The target is a cupin from Bacillota, or possibly one domain of it, and the binder is a nanobody.

Target sequence: MKKFVFKDYFHEPEGKISKRMLSKSDNVIAFVLNIAKGEILPGHTHLTSTLFLQVMEGNAKVITDGNETSLQVGELMQVEGPESLQVINCGEEVLRLFVTISPMGSEAFATDANV

Starting nanobody: EVQLVESGGGLVQPGRSLTLSCAASGFTVSSSDMGWYRQAPGKQRELVAAIGSGRIYYADSVKGRFTISRDNAKNSIYLQMNSLRPEDTALYYCAREEFRTPWVSGLYWGQGTQVTVSS

Predicted starting complex, target first:
Amino acid sequence: MKKFVFKDYFHEPEGKISKRMLSKSDNVIAFVLNIAKGEILPGHTHLTSTLFLQVMEGNAKVITDGNETSLQVGELMQVEGPESLQVINCGEEVLRLFVTISPMGSEAFATDANV
Amino acid sequence: EVQLVESGGGLVQPGRSLTLSCAASGFTVSSSDMGWYRQAPGKQRELVAAIGSGRIYYADSVKGRFTISRDNAKNSIYLQMNSLRPEDTALYYCAREEFRTPWVSGLYWGQGTQVTVSS
Repeated sequence: MKKFVFKDYFHEPEGKISKRMLSKSDNVIAFVLNIAKGEILPGHTHLTSTLFLQVMEGNAKVITDGNETSLQVGELMQVEGPESLQVINCGEEVLRLFVTISPMGSEAFATDANV
Repeated sequence: EVQLVESGGGLVQPGRSLTLSCAASGFTVSSSDMGWYRQAPGKQRELVAAIGSGRIYYADSVKGRFTISRDNAKNSIYLQMNSLRPEDTALYYCAREEFRTPWVSGLYWGQGTQVTVSS
């Protein structure tokens, strides 16, 4: 059993976006995305995975296969991997997303990063 | 050099079957998420089927009619297309999904193979 405190993964993006991994395994990965005001995670897919996205802080505009949905604190979104996924920080503060992806897919994706 | 070479397309009557093949080189198909996409004239490219280490995906429009499979020894993927319909007419592309960065995936495409379903 492992316990996490989400705020420990709330990173101030040095540029645009940061990713902080909570957990990494073949069956599931879990991480926080920190997206600066006005920034965008470009559209992409995870062909054979299922994703859950939860807003921890801020407000997101999520585009899946061209369909726009707003997502805010207290809301959870399930995305199938073949759907193109784009995330836009449409709020005034850093957007903090908790994301799980199952299965992992690519090891290169499952790492801490800053851009 | 990464290469994806599709084959097996052709002209067929409605209700018939075709098998598409995609021979890969420069990487191992068993270590990648792979897919079949199609593009009809004037339309956006759409995912038809995908195969990875964890599961297989089919678009709703082809479920029960199409089967994706993988042959690791031949480093190839296949698309068995049964009960073909005119709306399946498209250029079919083999694709590899790769995460070269920790942010977004990239897709690598073959040249495509044409499937035409008409009377």

The site includes a target loop running from H44 to S49, a short helix around F109, and strand residues such as I17, K19 and V115. Numbering is sequential along each chain, without an antibody scheme. Every structure and outcome here is computed, with nothing measured in a lab. Each mutant is compared with the parent sequence, the best design so far, which at first is the starting nanobody.

F99L, in CDR3, is predicted to bind worse. The phenylalanine rests against target H46, S106 and F109. Leucine is also hydrophobic, but its branched shape may fit poorly. The mutant has no reliable pose in which to check this.

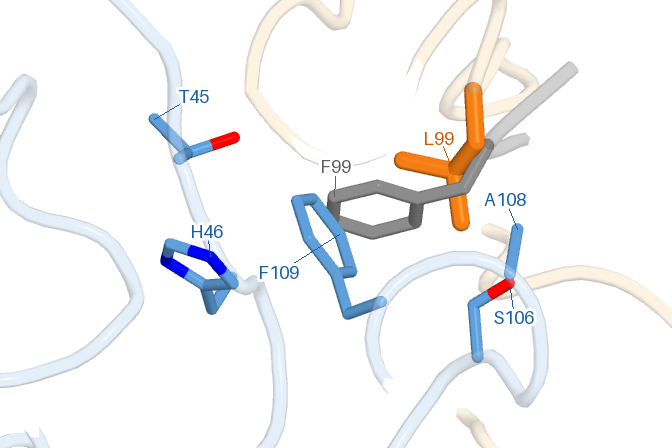
F99L, with the old side chain in gray, the new one in orange, and target residues including H46, S106 and F109 in blue. Each close-up shows one of several predicted models, with close polar atoms joined by dashes; the discussion ignores those that don't recur across predictions.

P102Q, also in CDR3, lowers predicted affinity. The proline lies against target F109, T111 and A113, and its backbone hydrogen-bonds to K19. The mutant's placement is uncertain, but a long polar side chain may be awkward here.

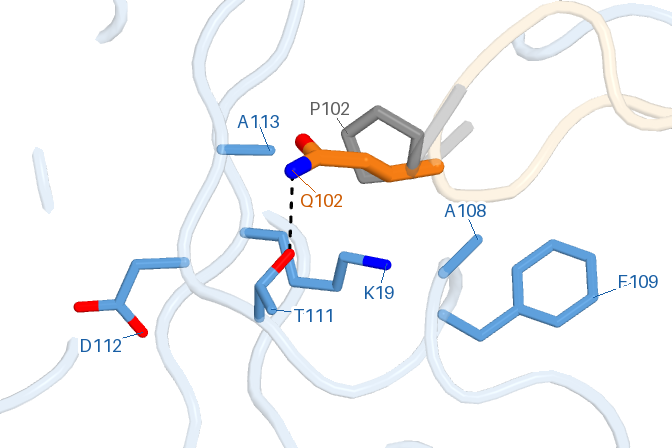
P102Q beside target K19, F109, T111 and A113.

G35Y, in CDR1, is a far poorer predicted binder. The glycine only grazes target L47, and tyrosine gives no convincing complex, perhaps because there is no room for a ring.

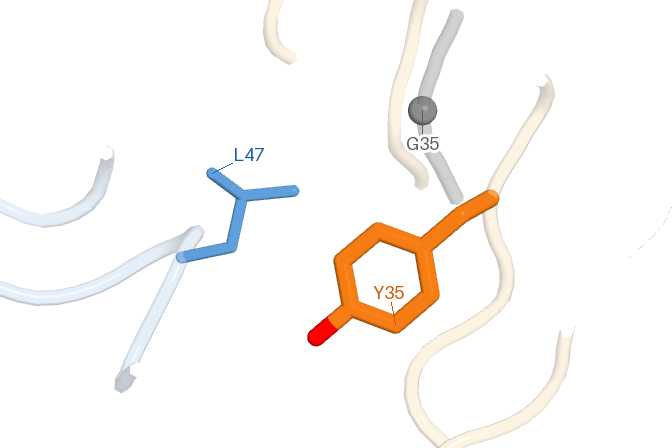
G35Y beside target L47.

With T101L in CDR3, predicted binding is weaker. The threonine makes only glancing contact with target A108 and F109, and the mutant cannot be placed reliably, so the contacts leave the loss unexplained.

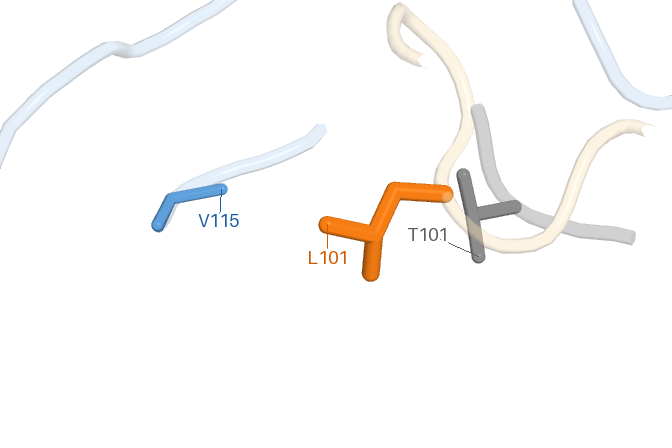
T101L with target V115.

W103H ranks much lower. This CDR3 tryptophan spreads across target I17 to K19 and A113 to V115. Histidine yields no dependable pose, and is plausibly too small and polar to cover that partly hydrophobic surface.

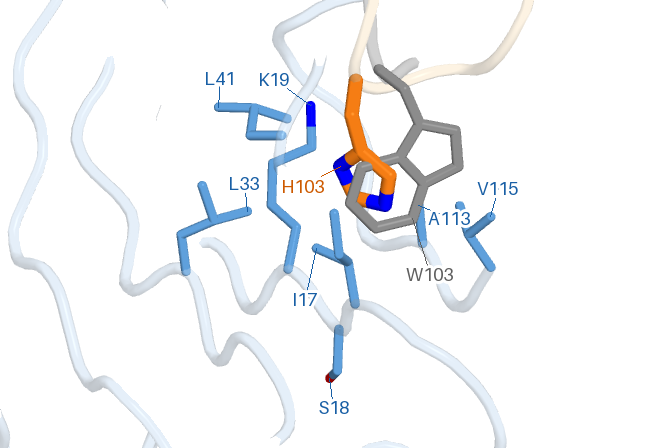
W103H among target I17, K19, L41, A113 and V115.

G35D/S105F, spanning CDR1 and CDR3, is predicted to bind far worse. Phenylalanine lacks the hydroxyl with which S105 hydrogen-bonds to the backbone of target T45, while aspartate brings a charge near target L47. Either could be responsible, and the modelled complex is too uncertain to say.

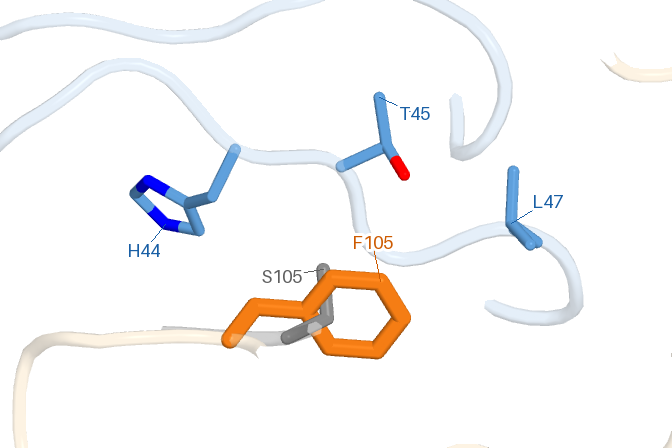
S105F beside target H44, T45 and L47.

R55K, in CDR2, leaves predicted affinity about the same, so the parent sequence stays. Arginine forms a salt bridge with target E80 and hydrogen-bonds to T50 and the T48 backbone. Lysine keeps only the packing against T48, which suggests those polar links add little.

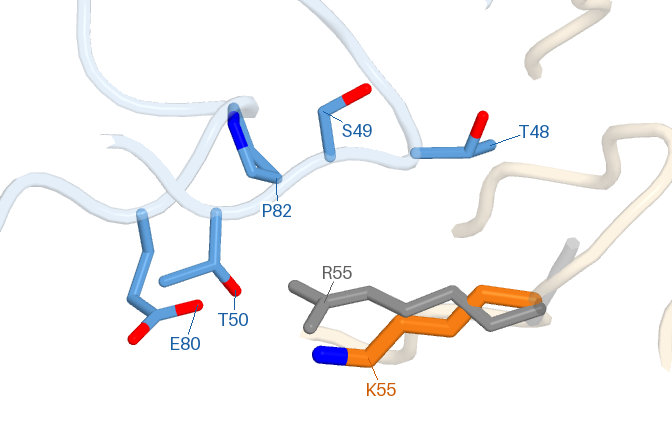
R55K near target T48, T50 and E80.

W103Y ranks about level with the parent sequence and is not kept. Tyrosine trades the tryptophan's broad footprint for contact with target L41 and V115, while binder R55 reaches target S102 and P103. Its ring may supply hydrophobic cover that histidine could not.

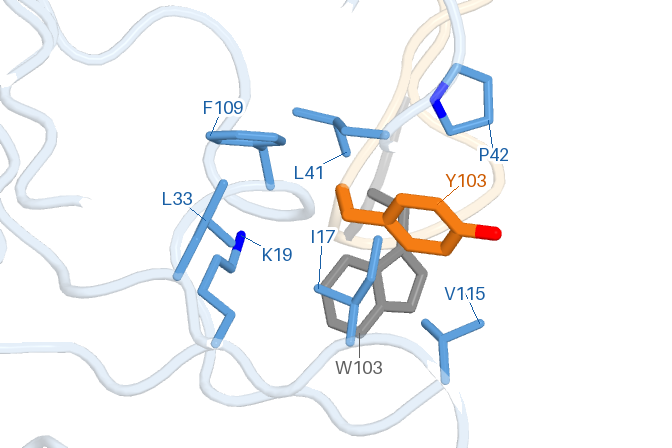
W103Y among target I17, K19, L41 and V115.

G35F has much weaker predicted binding. Where glycine just brushed target L47, phenylalanine leaves the nanobody without a trustworthy pose. Since tyrosine behaves the same way, bulk is a likelier cause than tyrosine's hydroxyl.

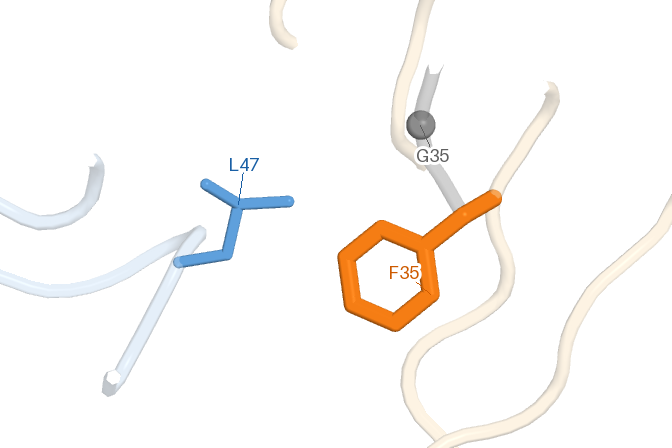
G35F beside target L47.

F99A is predicted to bind about as well as the parent sequence, which is retained. Alanine still touches target F109 but loses H46 and S106. Binder W103 gains contact with target L41 and a backbone hydrogen bond to H44, which may compensate. Losing the ring therefore cannot by itself explain F99L.

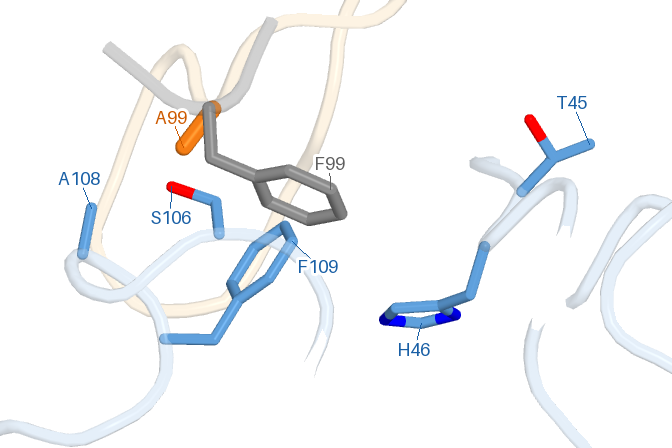
F99A near target H46, S106 and F109.

E97G, in CDR3, sharply lowers predicted affinity. The glutamate lies along target H46 and L47, hydrogen-bonding to T45 and the L47 backbone. Glycine can offer none of this and gives no credible pose, suggesting that E97 anchors the nanobody to this loop.

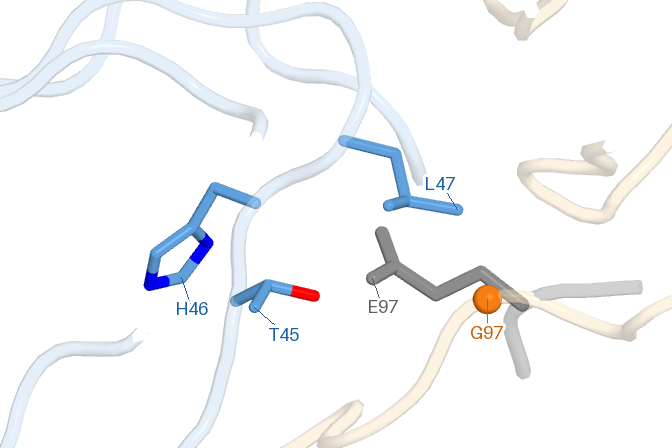
E97G beside target T45, H46 and L47.

A50Y, in CDR2, ranks far lower. The alanine sits just within reach of target L47 and T48. Tyrosine probably crowds that loop, though the mutant's position is unresolved.

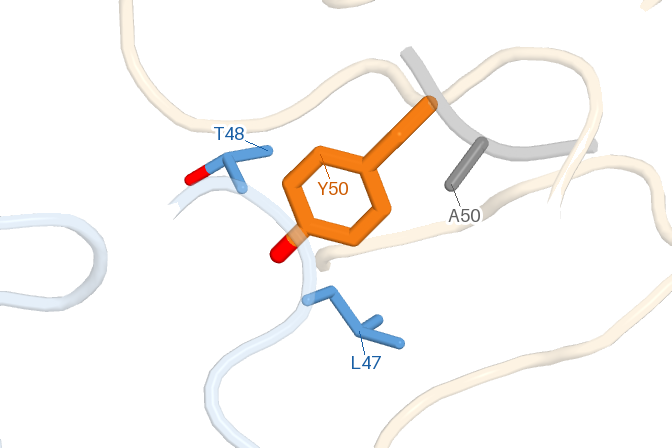
A50Y beside target L47 and T48.

E97D is a much poorer predicted binder, with no reliable pose. Aspartate keeps the charge but is a carbon shorter, so it probably cannot reach target T45 and the L47 backbone as glutamate does. Charge alone seems insufficient.

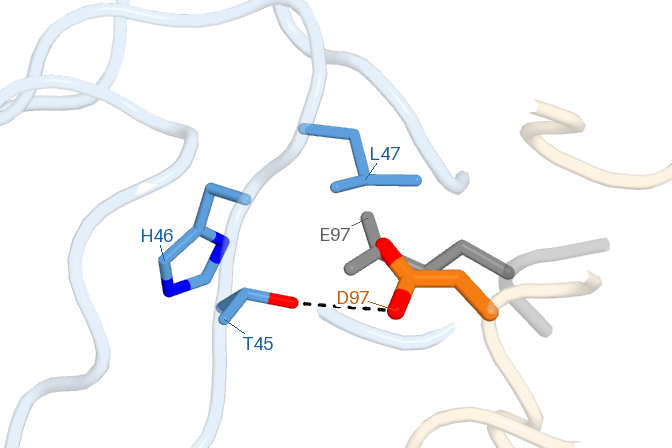
E97D beside target T45, H46 and L47.

F99P/W103Y leaves predicted binding essentially unchanged and is not carried forward. Proline exchanges target H46 for A108 while keeping S106 and F109. Tyrosine covers most of the tryptophan's patch, adds L33 and L41, and hydrogen-bonds to the target backbone at I17 and A113 to V115. Extra contacts need not raise a design's rank.

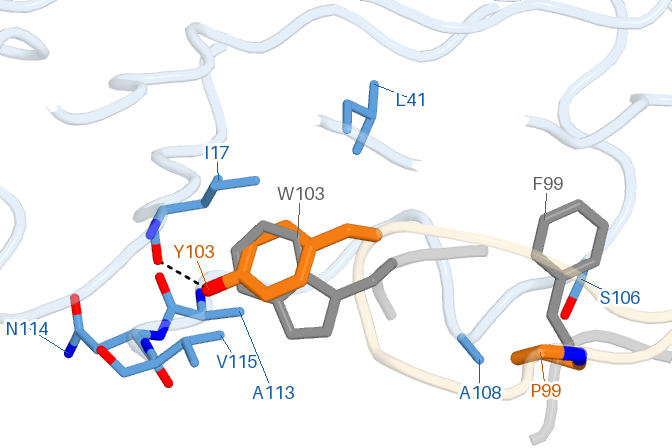
F99P/W103Y with target I17, L41, S106, A108 and V115.

G54R, in CDR2, is predicted to bind better and becomes the parent sequence. Glycine had no consistent contact, whereas arginine reaches target P103 and forms a salt bridge with D26. Pairing a long, positive side chain with this acidic loop residue likely explains the gain, even though binder R55 loses its hydrogen bond to the target T48 backbone.

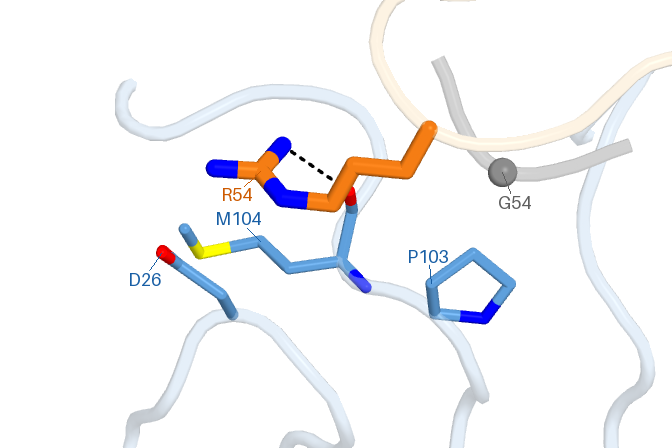
G54R near target D26, P103 and M104.

Y57V/P102G raises predicted affinity, and both substitutions join the parent sequence. In CDR2, valine touches target T48 where tyrosine touched P82. In CDR3, glycine gives up proline's packing, keeps the hydrogen bond to target K19 and adds a backbone-to-backbone bond with A108, perhaps because flexibility lets it approach the helix. Binder R54 also gains target M104 and G105. Neither substitution is tested alone, so the credit cannot be divided.

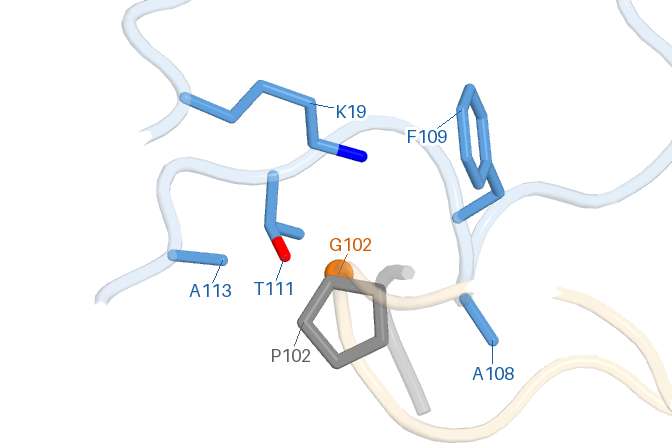
P102G beside target K19, A108 and F109.

G106T, in CDR3, ranks higher and is carried forward. Neither residue touches the target consistently, but binder E97 gains a hydrogen bond to the backbone of target H46. Threonine may act indirectly, by restricting the shape of CDR3.

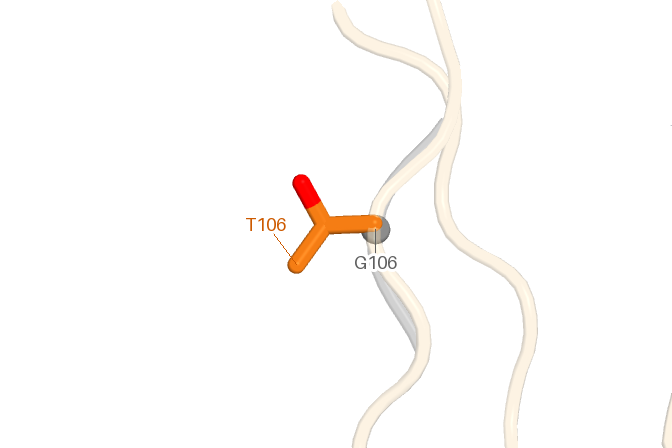
G106T, with no target residue close enough to draw.

F99P, made on this updated parent sequence, is predicted to bind far worse. Proline again swaps target H46 for A108, and now binder G102 loses its backbone bond to A108. The same substitution was tolerated alongside W103Y in the starting design, so its cost may depend on the rest of CDR3.

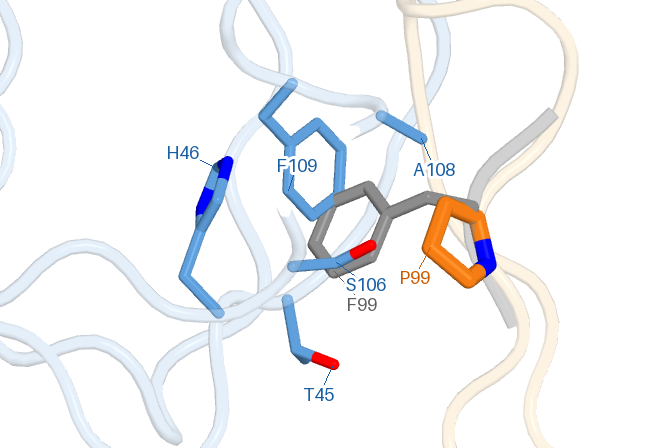
F99P near target H46, S106, A108 and F109.

With L107W in CDR3, predicted affinity is much lower. Leucine sits against target L47, whereas tryptophan shifts to T45. Binder Y37 also loses target L47, and E97 moves from target H46 toward T45. The larger ring seems to disturb the fit around this loop.

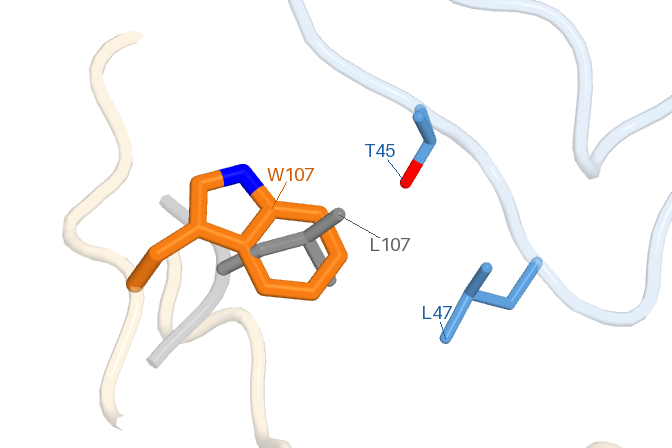
L107W beside target T45 and L47.

The best design of the series is G54R/Y57V/P102G/G106T. It ranks far higher than the start, and its interface is predicted with confidence.

Final nanobody: EVQLVESGGGLVQPGRSLTLSCAASGFTVSSSDMGWYRQAPGKQRELVAAIGSRRIVYADSVKGRFTISRDNAKNSIYLQMNSLRPEDTALYYCAREEFRTGWVSTLYWGQGTQVTVSS

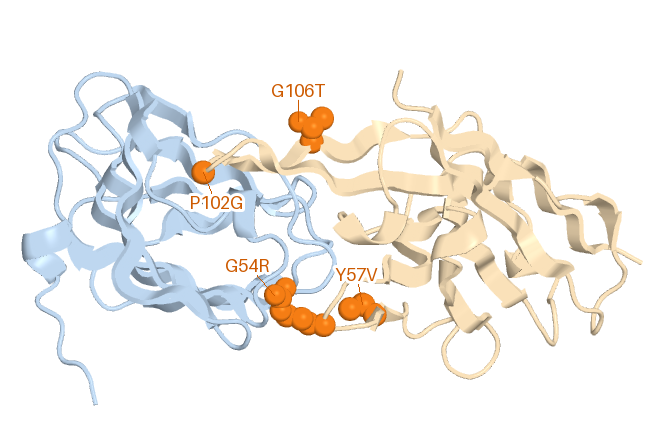
The final complex, with the target in pale blue, the binder in pale orange and side chains that differ from the start as orange spheres.

Against this target, the predictions favor a close fit to the loop from H44 to T48. Binder E97 appears central, with the length to hydrogen-bond into that loop, supported by the polar side chains of D33 and S105. Binder Y37, A50 and L107 give target L47 hydrophobic surroundings.

Beyond that loop, they favor a large aromatic at binder position 103 over target L41 and V115 (tryptophan, or tyrosine in the starting design) and arginine at 54 facing target D26. They also favor valine at binder position 57 together with glycine at 102, and threonine at 106. Phenylalanine is a dependable choice at 99, though alanine matches it in the starting design, as lysine matches arginine at 55.

The binder substitutions they disfavor are aromatic rings at 35 or 50, tryptophan at 107, a shortened side chain at 97, histidine at 103, glutamine at 102, leucine at 99 or 101, and proline at 99 in the final design.